Biochemist: The target is a bacterial dinitrogenase iron-molybdenum cofactor biosynthesis domain-containing protein: MRVAITTWENRISPVADSAREMLVVDLGGGRILRSRHEHFEDESLFERAGKLAEWTVETFICGAISEFYSGLVEGYGIRLIPFVHGEIDEVLNAFMHNSLAGPPCDGRDYQPGARGLIQ

The starting minibinder is: MSISEEIEKIKERMLELKKKQGGKFTKEEKSEIKKELWEILEKTNDPEDVKSVQQLMLEIKFN

Backbone model:
Amino acid sequence: MRVAITTWENRISPVADSAREMLVVDLGGGRILRSRHEHFEDESLFERAGKLAEWTVETFICGAISEFYSGLVEGYGIRLIPFVHGEIDEVLNAFMHNSLAGPPCDGRDYQPGARGLIQ
Amino acid sequence: MSISEEIEKIKERMLELKKKQGGKFTKEEKSEIKKELWEILEKTNDPEDVKSVQQLMLEIKFN
Repeated sequence: MRVAITTWENRISPVADSAREMLVVDLGGGRILRSRHEHFEDESLFERAGKLAEWTVETFICGAISEFYSGLVEGYGIRLIPFVHGEIDEVLNAFMHNSLAGPPCDGRDYQPGARGLIQ
Repeated sequence: MSISEEIEKIKERMLELKKKQGGKFTKEEKSEIKKELWEILEKTNDPEDVKSVQQLMLEIKFN
């Protein structure tokens, strides 16, 4: 599973639209398999959302996000988890724990976003 | 003063500054307000507070 996170100094960037750094992480077997940093400078939000799709990102974790940018991201079928705050390691650990716990039956909700992490 | 009250005071200050300056912030005002909002994010785990602060930070980017 591939997850992208907008970052600032090892934390969630508070605003996705202005973030210049993104961490792209491959997850499997309850572990981080690979990670790489991606950097944005002059790319439009349209181009940035297209990059997420090109990279086959399945989930995008961020802080605040504009309706325009969120619409582009979700338009590619990418799951969006906005309004997350915290250190990247803590966010990823919360995300993986909920994914790893997978429901033994129907109806369990394992959304590790800001709501799960902060609550 | 509670975190919610701190956020509300910043909202009021942002509204006043926008009225005074035709809906825009100066570079100095953006820097000061971003610093204050960031400090609140470091103090709270309440998801409503986080969302409110991050929305104000988004507003600063576009004004």

Structural biologist: All the structures and binding outcomes we discuss are computed, not measured.

Biochemist: The first candidate is L41K+K61H. Binder Leu41 rests against target His85 and forms a backbone hydrogen bond with it, while Lys61 touches target Ser18. What happens?

Structural biologist: It ranks lower, so the starting design remains the incumbent, the one each candidate is built on and compared with. No reliable binding pose emerges, and neither substitution can be blamed alone.

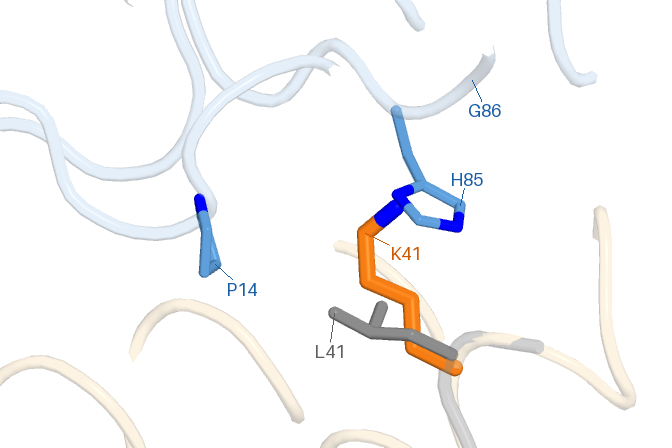
L41K overlaid on the earlier pose near target His85, with the old side chain gray, the new one orange and target residues blue. In every panel, a dashed line is a polar contact in that particular model; the text counts only contacts that most of the models share.

Biochemist: What about E42D+Q54N? Binder Glu42 forms a salt bridge with target Arg11. Binder Gln54 nestles among target Pro14, Gly63, Ala64 and Phe83, hydrogen-bonding to the Val84 backbone.

Structural biologist: The pair is predicted to be deleterious, and its placement is uncertain. Both side chains lose a methylene, so either might fall short of its partner.

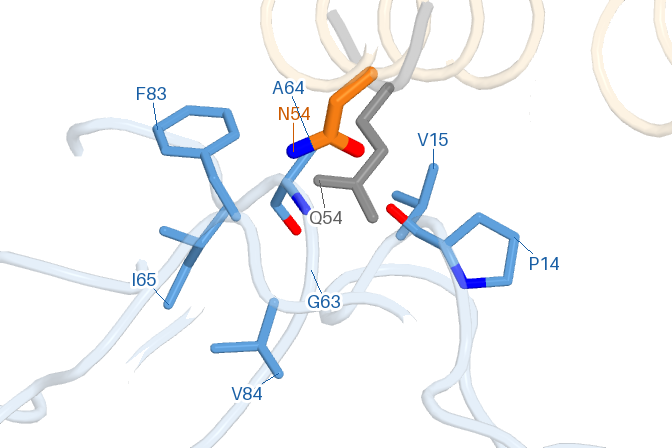
Q54N overlaid on the earlier pose, near target Pro14, Ala64 and Val84.

Biochemist: And K61Y, replacing the lysine beside target Ser18?

Structural biologist: This candidate is predicted to bind far more tightly and becomes the incumbent. Tyr61 lies against both target Asp17 and Ser18, probably offering a broader, more rigid packing surface than lysine.

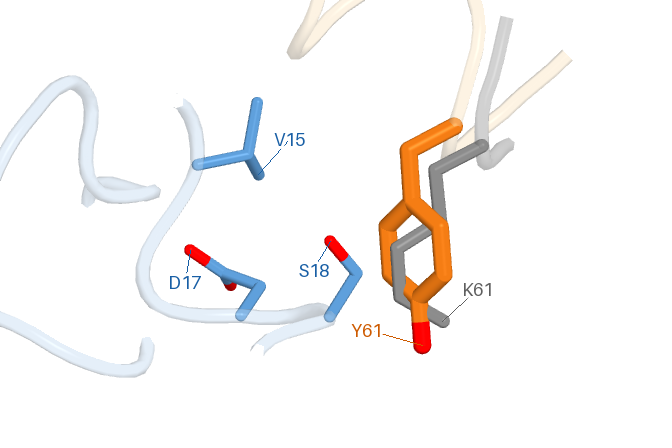
K61Y beside target Val15, Asp17 and Ser18.

Biochemist: Q54S puts serine in place of the glutamine that reaches target Val84. How does it fare?

Structural biologist: It ranks far lower, with no dependable pose. Serine is polar but likely too short to reach that backbone.

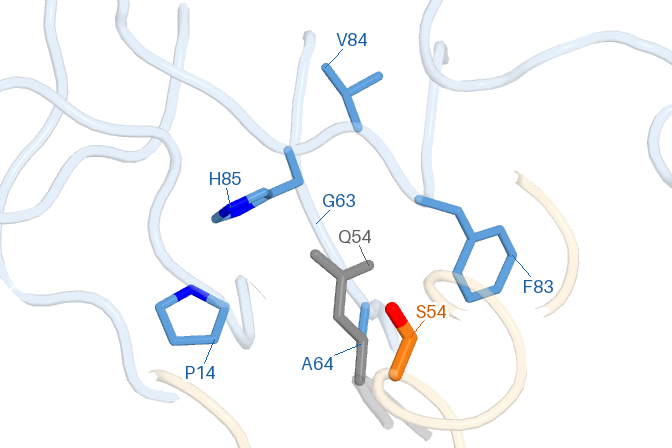
Q54S with target Pro14, Phe83 and Val84.

Biochemist: What does Q54Y do at that same site, between target Pro14 and Phe83?

Structural biologist: By the model, binding becomes much less likely. The arrangement is unresolved, but the ring may be too bulky for the space glutamine fills.

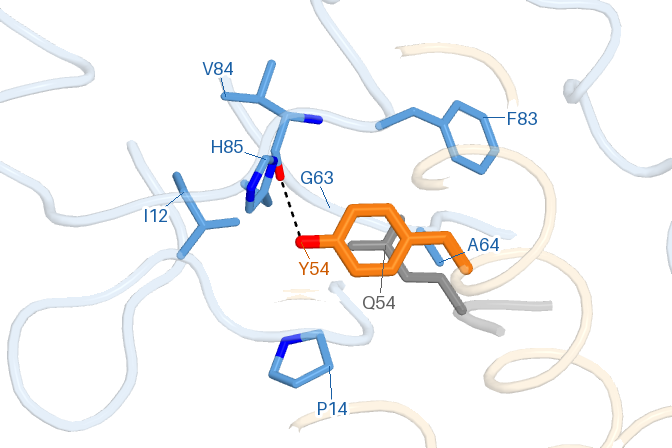
Q54Y among target Ile12, Pro14, Phe83 and Val84.

Biochemist: How about L41P, at the second-helix leucine that contacts target His85?

Structural biologist: It is predicted to be strongly deleterious, and the binder cannot be placed with confidence. Proline lacks an amide hydrogen and may distort the helix where its backbone bonds to that histidine.

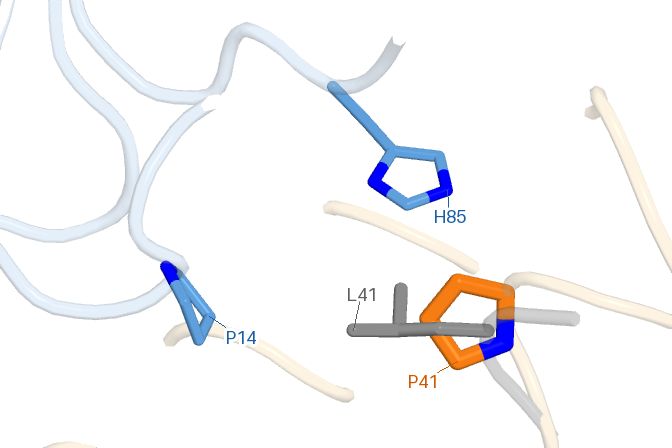
L41P overlaid on the earlier pose, beside target Pro14 and His85.

Biochemist: Q54M exchanges the glutamine bonded to target Val84 for methionine. What follows?

Structural biologist: Predicted binding is far weaker. Met54 touches target Gly63, Ala64, Phe83 and His85, but loses Pro14 and the hydrogen bond, while binder Leu58 loses target Val15. The two side chains are similar in length, which suggests that the amide itself matters.

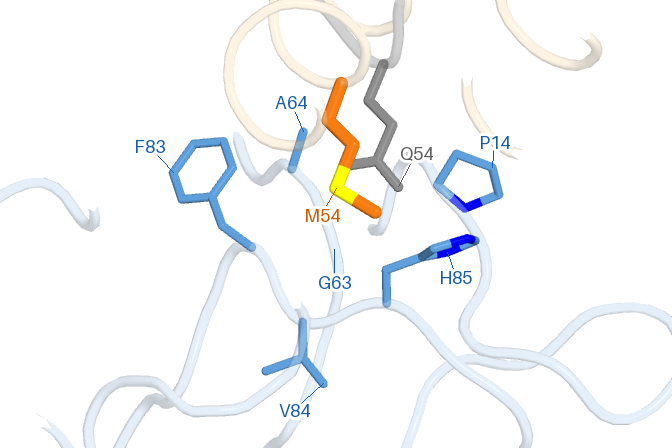
Q54M amid target Gly63, Ala64, Phe83 and His85.

Biochemist: Binder Leu58 spans target Val15, Asp17, Ala64, Ile65 and Ser66. What is the effect of L58M?

Structural biologist: It is predicted to be neutral, so the incumbent stays. Met58 keeps those partners except Asp17, and binder Gln54 gains a hydrogen bond to the target's Ala64 backbone. This patch apparently accepts another hydrophobic residue of similar size.

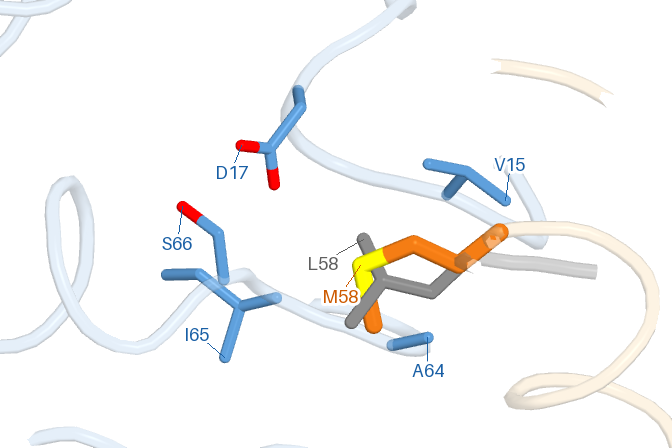
L58M with target Val15, Asp17, Ala64, Ile65 and Ser66.

Biochemist: And Q54H, placing histidine where glutamine meets the target's Val84 backbone?

Structural biologist: That ranks far below the incumbent and yields no trustworthy pose. Histidine can form hydrogen bonds, but its ring probably cannot reproduce glutamine's geometry.

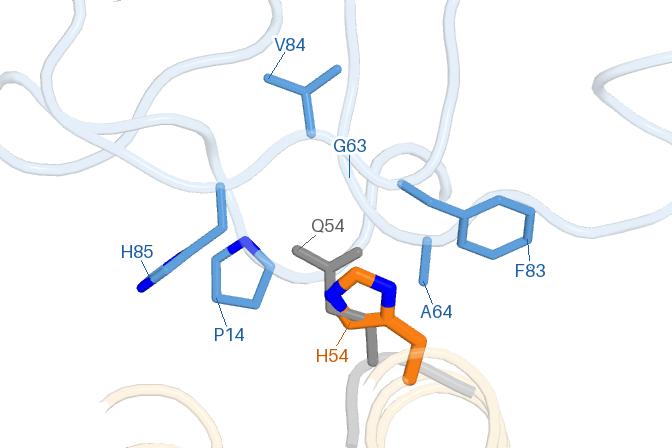
Q54H near target Gly63, Ala64 and Val84.

Biochemist: In the incumbent, Val50 leans on target His85. How does V50D compare?

Structural biologist: It is predicted to bind more weakly. Asp50 keeps that contact and adds a salt bridge to target Arg115. Binder Leu41 gains target Pro14, while binder Leu58 loses target Asp17. The bridge may not repay the cost of stripping water from a carboxylate.

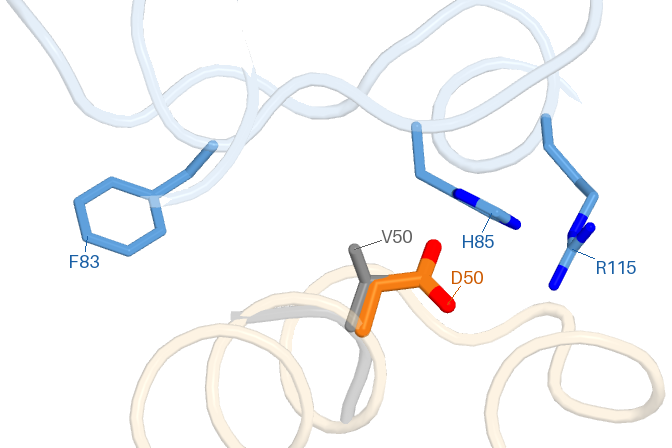
V50D with target Phe83, His85 and Arg115.

Biochemist: P47H+Q55M changes binder Pro47, which contacts target Arg115, and binder Gln55, which contacts target Phe83. Where does it rank?

Structural biologist: Higher, and both substitutions are carried forward. His47 only grazes target Phe83 and Ala101, Met55 lies against Phe83, and binder Gln54 adds a hydrogen bond to the target's Ala64 backbone. Methionine may suit the aromatic surface, but the two contributions cannot be separated.

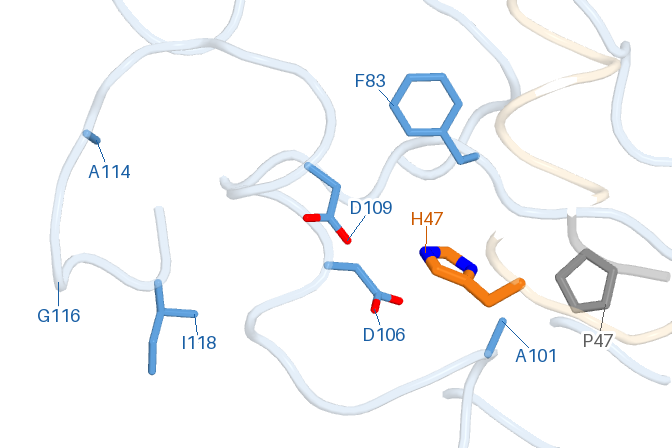
P47H with target residues including Phe83 and Ala101.

Biochemist: Binder Gln54 now bonds to the backbones of target Ala64 and Val84. What about Q54I?

Structural biologist: The model makes this candidate much less likely to bind and settles on no clear pose. Isoleucine's branched, nonpolar side chain can make neither bond, which plausibly explains the loss.

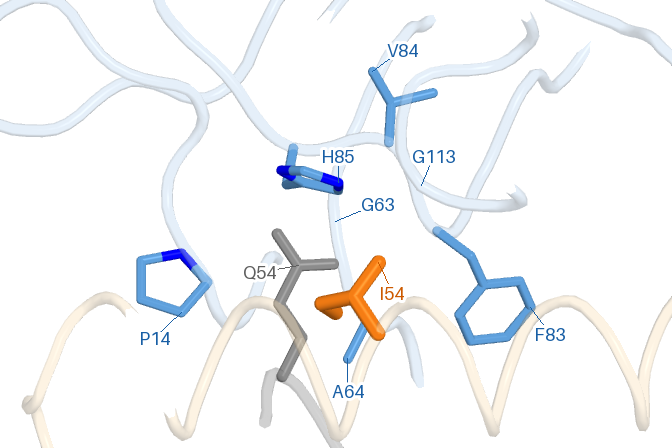
Q54I among target Pro14, Ala64, Phe83 and Val84.

Biochemist: And M57N, at the methionine covering target Pro14?

Structural biologist: It ranks much lower, leaving the binding mode uncertain. A short, polar asparagine probably gives up hydrophobic packing against the proline ring.

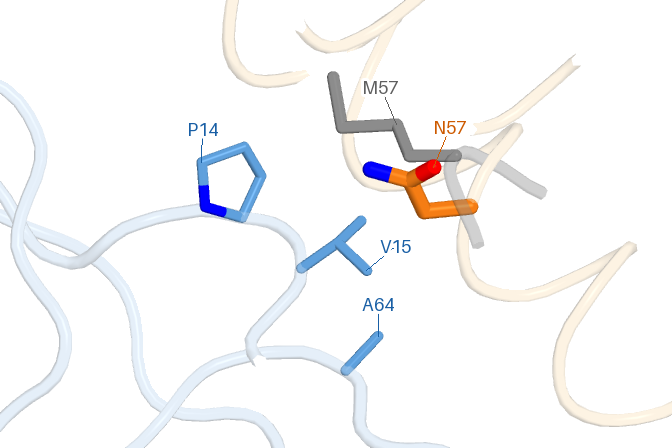
M57N near target Pro14, Val15 and Ala64.

Biochemist: F25L alters a binder loop residue with no consistent target contact. What is predicted?

Structural biologist: The substitution is predicted to be beneficial and joins the incumbent. Leu25 has no lasting contact with the target either, so the contacts do not explain the gain.

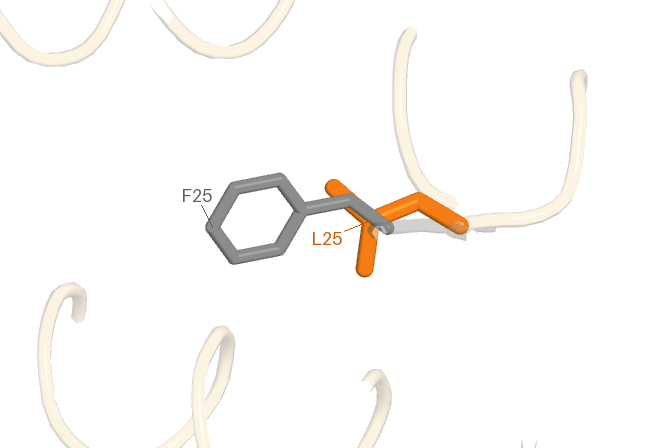
F25L, with no target residue close enough to draw.

Biochemist: Binder Asn45, also in a loop, just brushes target Gln119. How does N45T do?

Structural biologist: It ranks about level and is not kept. Thr45 makes the same glancing contact, so little seems to depend on this exchange.

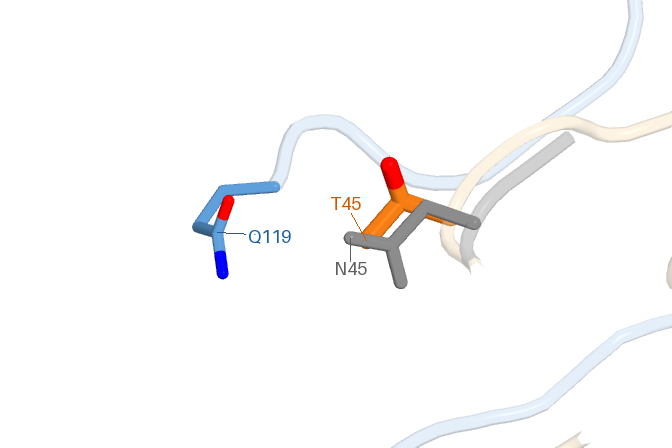
N45T beside target Gln119.

Biochemist: What of V50Y+K51W, where the binder's valine meets target His85 and its lysine meets target Phe83?

Structural biologist: Together they are predicted to be strongly deleterious, with no convincing pose. Adjacent large rings may crowd the interface, though either alone could be responsible.

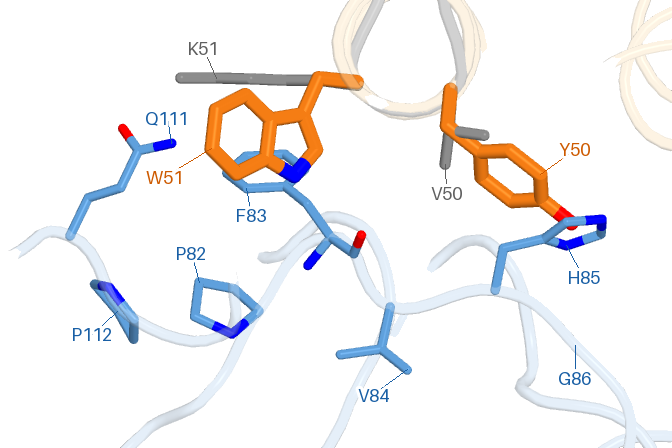
V50Y+K51W overlaid on the earlier pose, near target Phe83 and His85.

Biochemist: Y61M replaces the tyrosine lying across target Asp17 and Ser18. What happens?

Structural biologist: Binding is predicted to be much weaker. Met61 still touches both, while binder Leu58 loses target Ile65 and binder His47 gains target Arg115. Like lysine, methionine is flexible, so tyrosine's flat ring or its hydroxyl may be what counts.

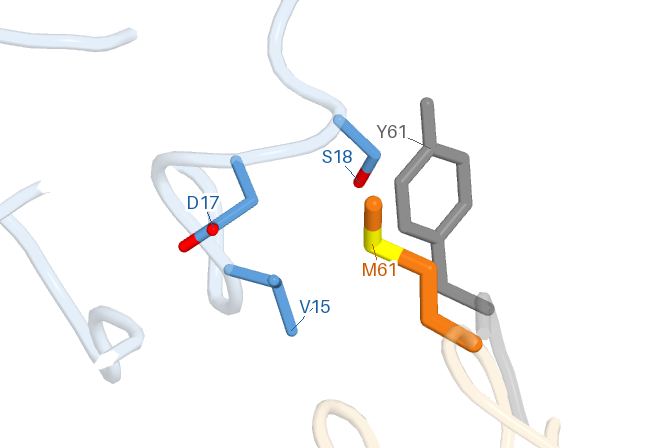
Y61M beside target Val15, Asp17 and Ser18.

Biochemist: And E42K, at the glutamate paired with target Arg11?

Structural biologist: It ranks lower, and the incumbent stands. Lys42 scarcely reaches the arginine and the salt bridge is gone, with repulsion between like charges probably adding to the cost.

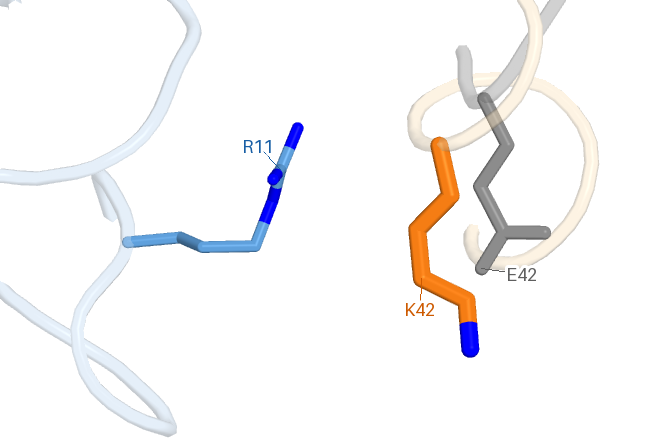
E42K next to target Arg11.

Biochemist: Which design is best overall?

Structural biologist: The one carrying F25L+P47H+Q55M+K61Y, which ranks far above the start and has a confidently predicted interface: MSISEEIEKIKERMLELKKKQGGKLTKEEKSEIKKELWEILEKTNDHEDVKSVQMLMLEIYFN

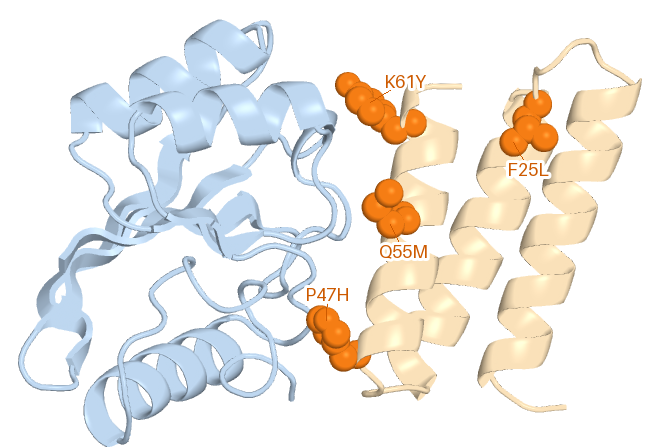
The final complex, with the target pale blue, the binder pale orange and side chains that differ from the start as orange spheres.

Biochemist: So what does this target want from a binder?

Structural biologist: On the binder's third helix, the predictions favor glutamine at 54, whose amide reaches the backbones of target Ala64 and Val84. They favor tyrosine at 61 against target Asp17 and Ser18, methionine at 57 over target Pro14, and leucine or methionine at 58 by target Val15 and Ile65. Binder Val50 meets target His85, while binder Lys51 and Met55 meet target Phe83, although the methionine's support comes only in combination with binder His47.

On the second helix, they favor Leu41 against target His85 and Glu42 opposite target Arg11. Binder Trp38 covers target Trp8 and Pro14, and the third helix's Phe62 touches target Asp17 and Ser66, but no candidate varies either. Away from the interface, binder Leu25 is favored for unclear reasons.

The predictions argue against replacing the binder's Gln54, and against proline at 41, lysine at 42, aspartate at 50, paired bulky aromatics at 50 and 51, asparagine at 57, or a flexible chain in place of Tyr61.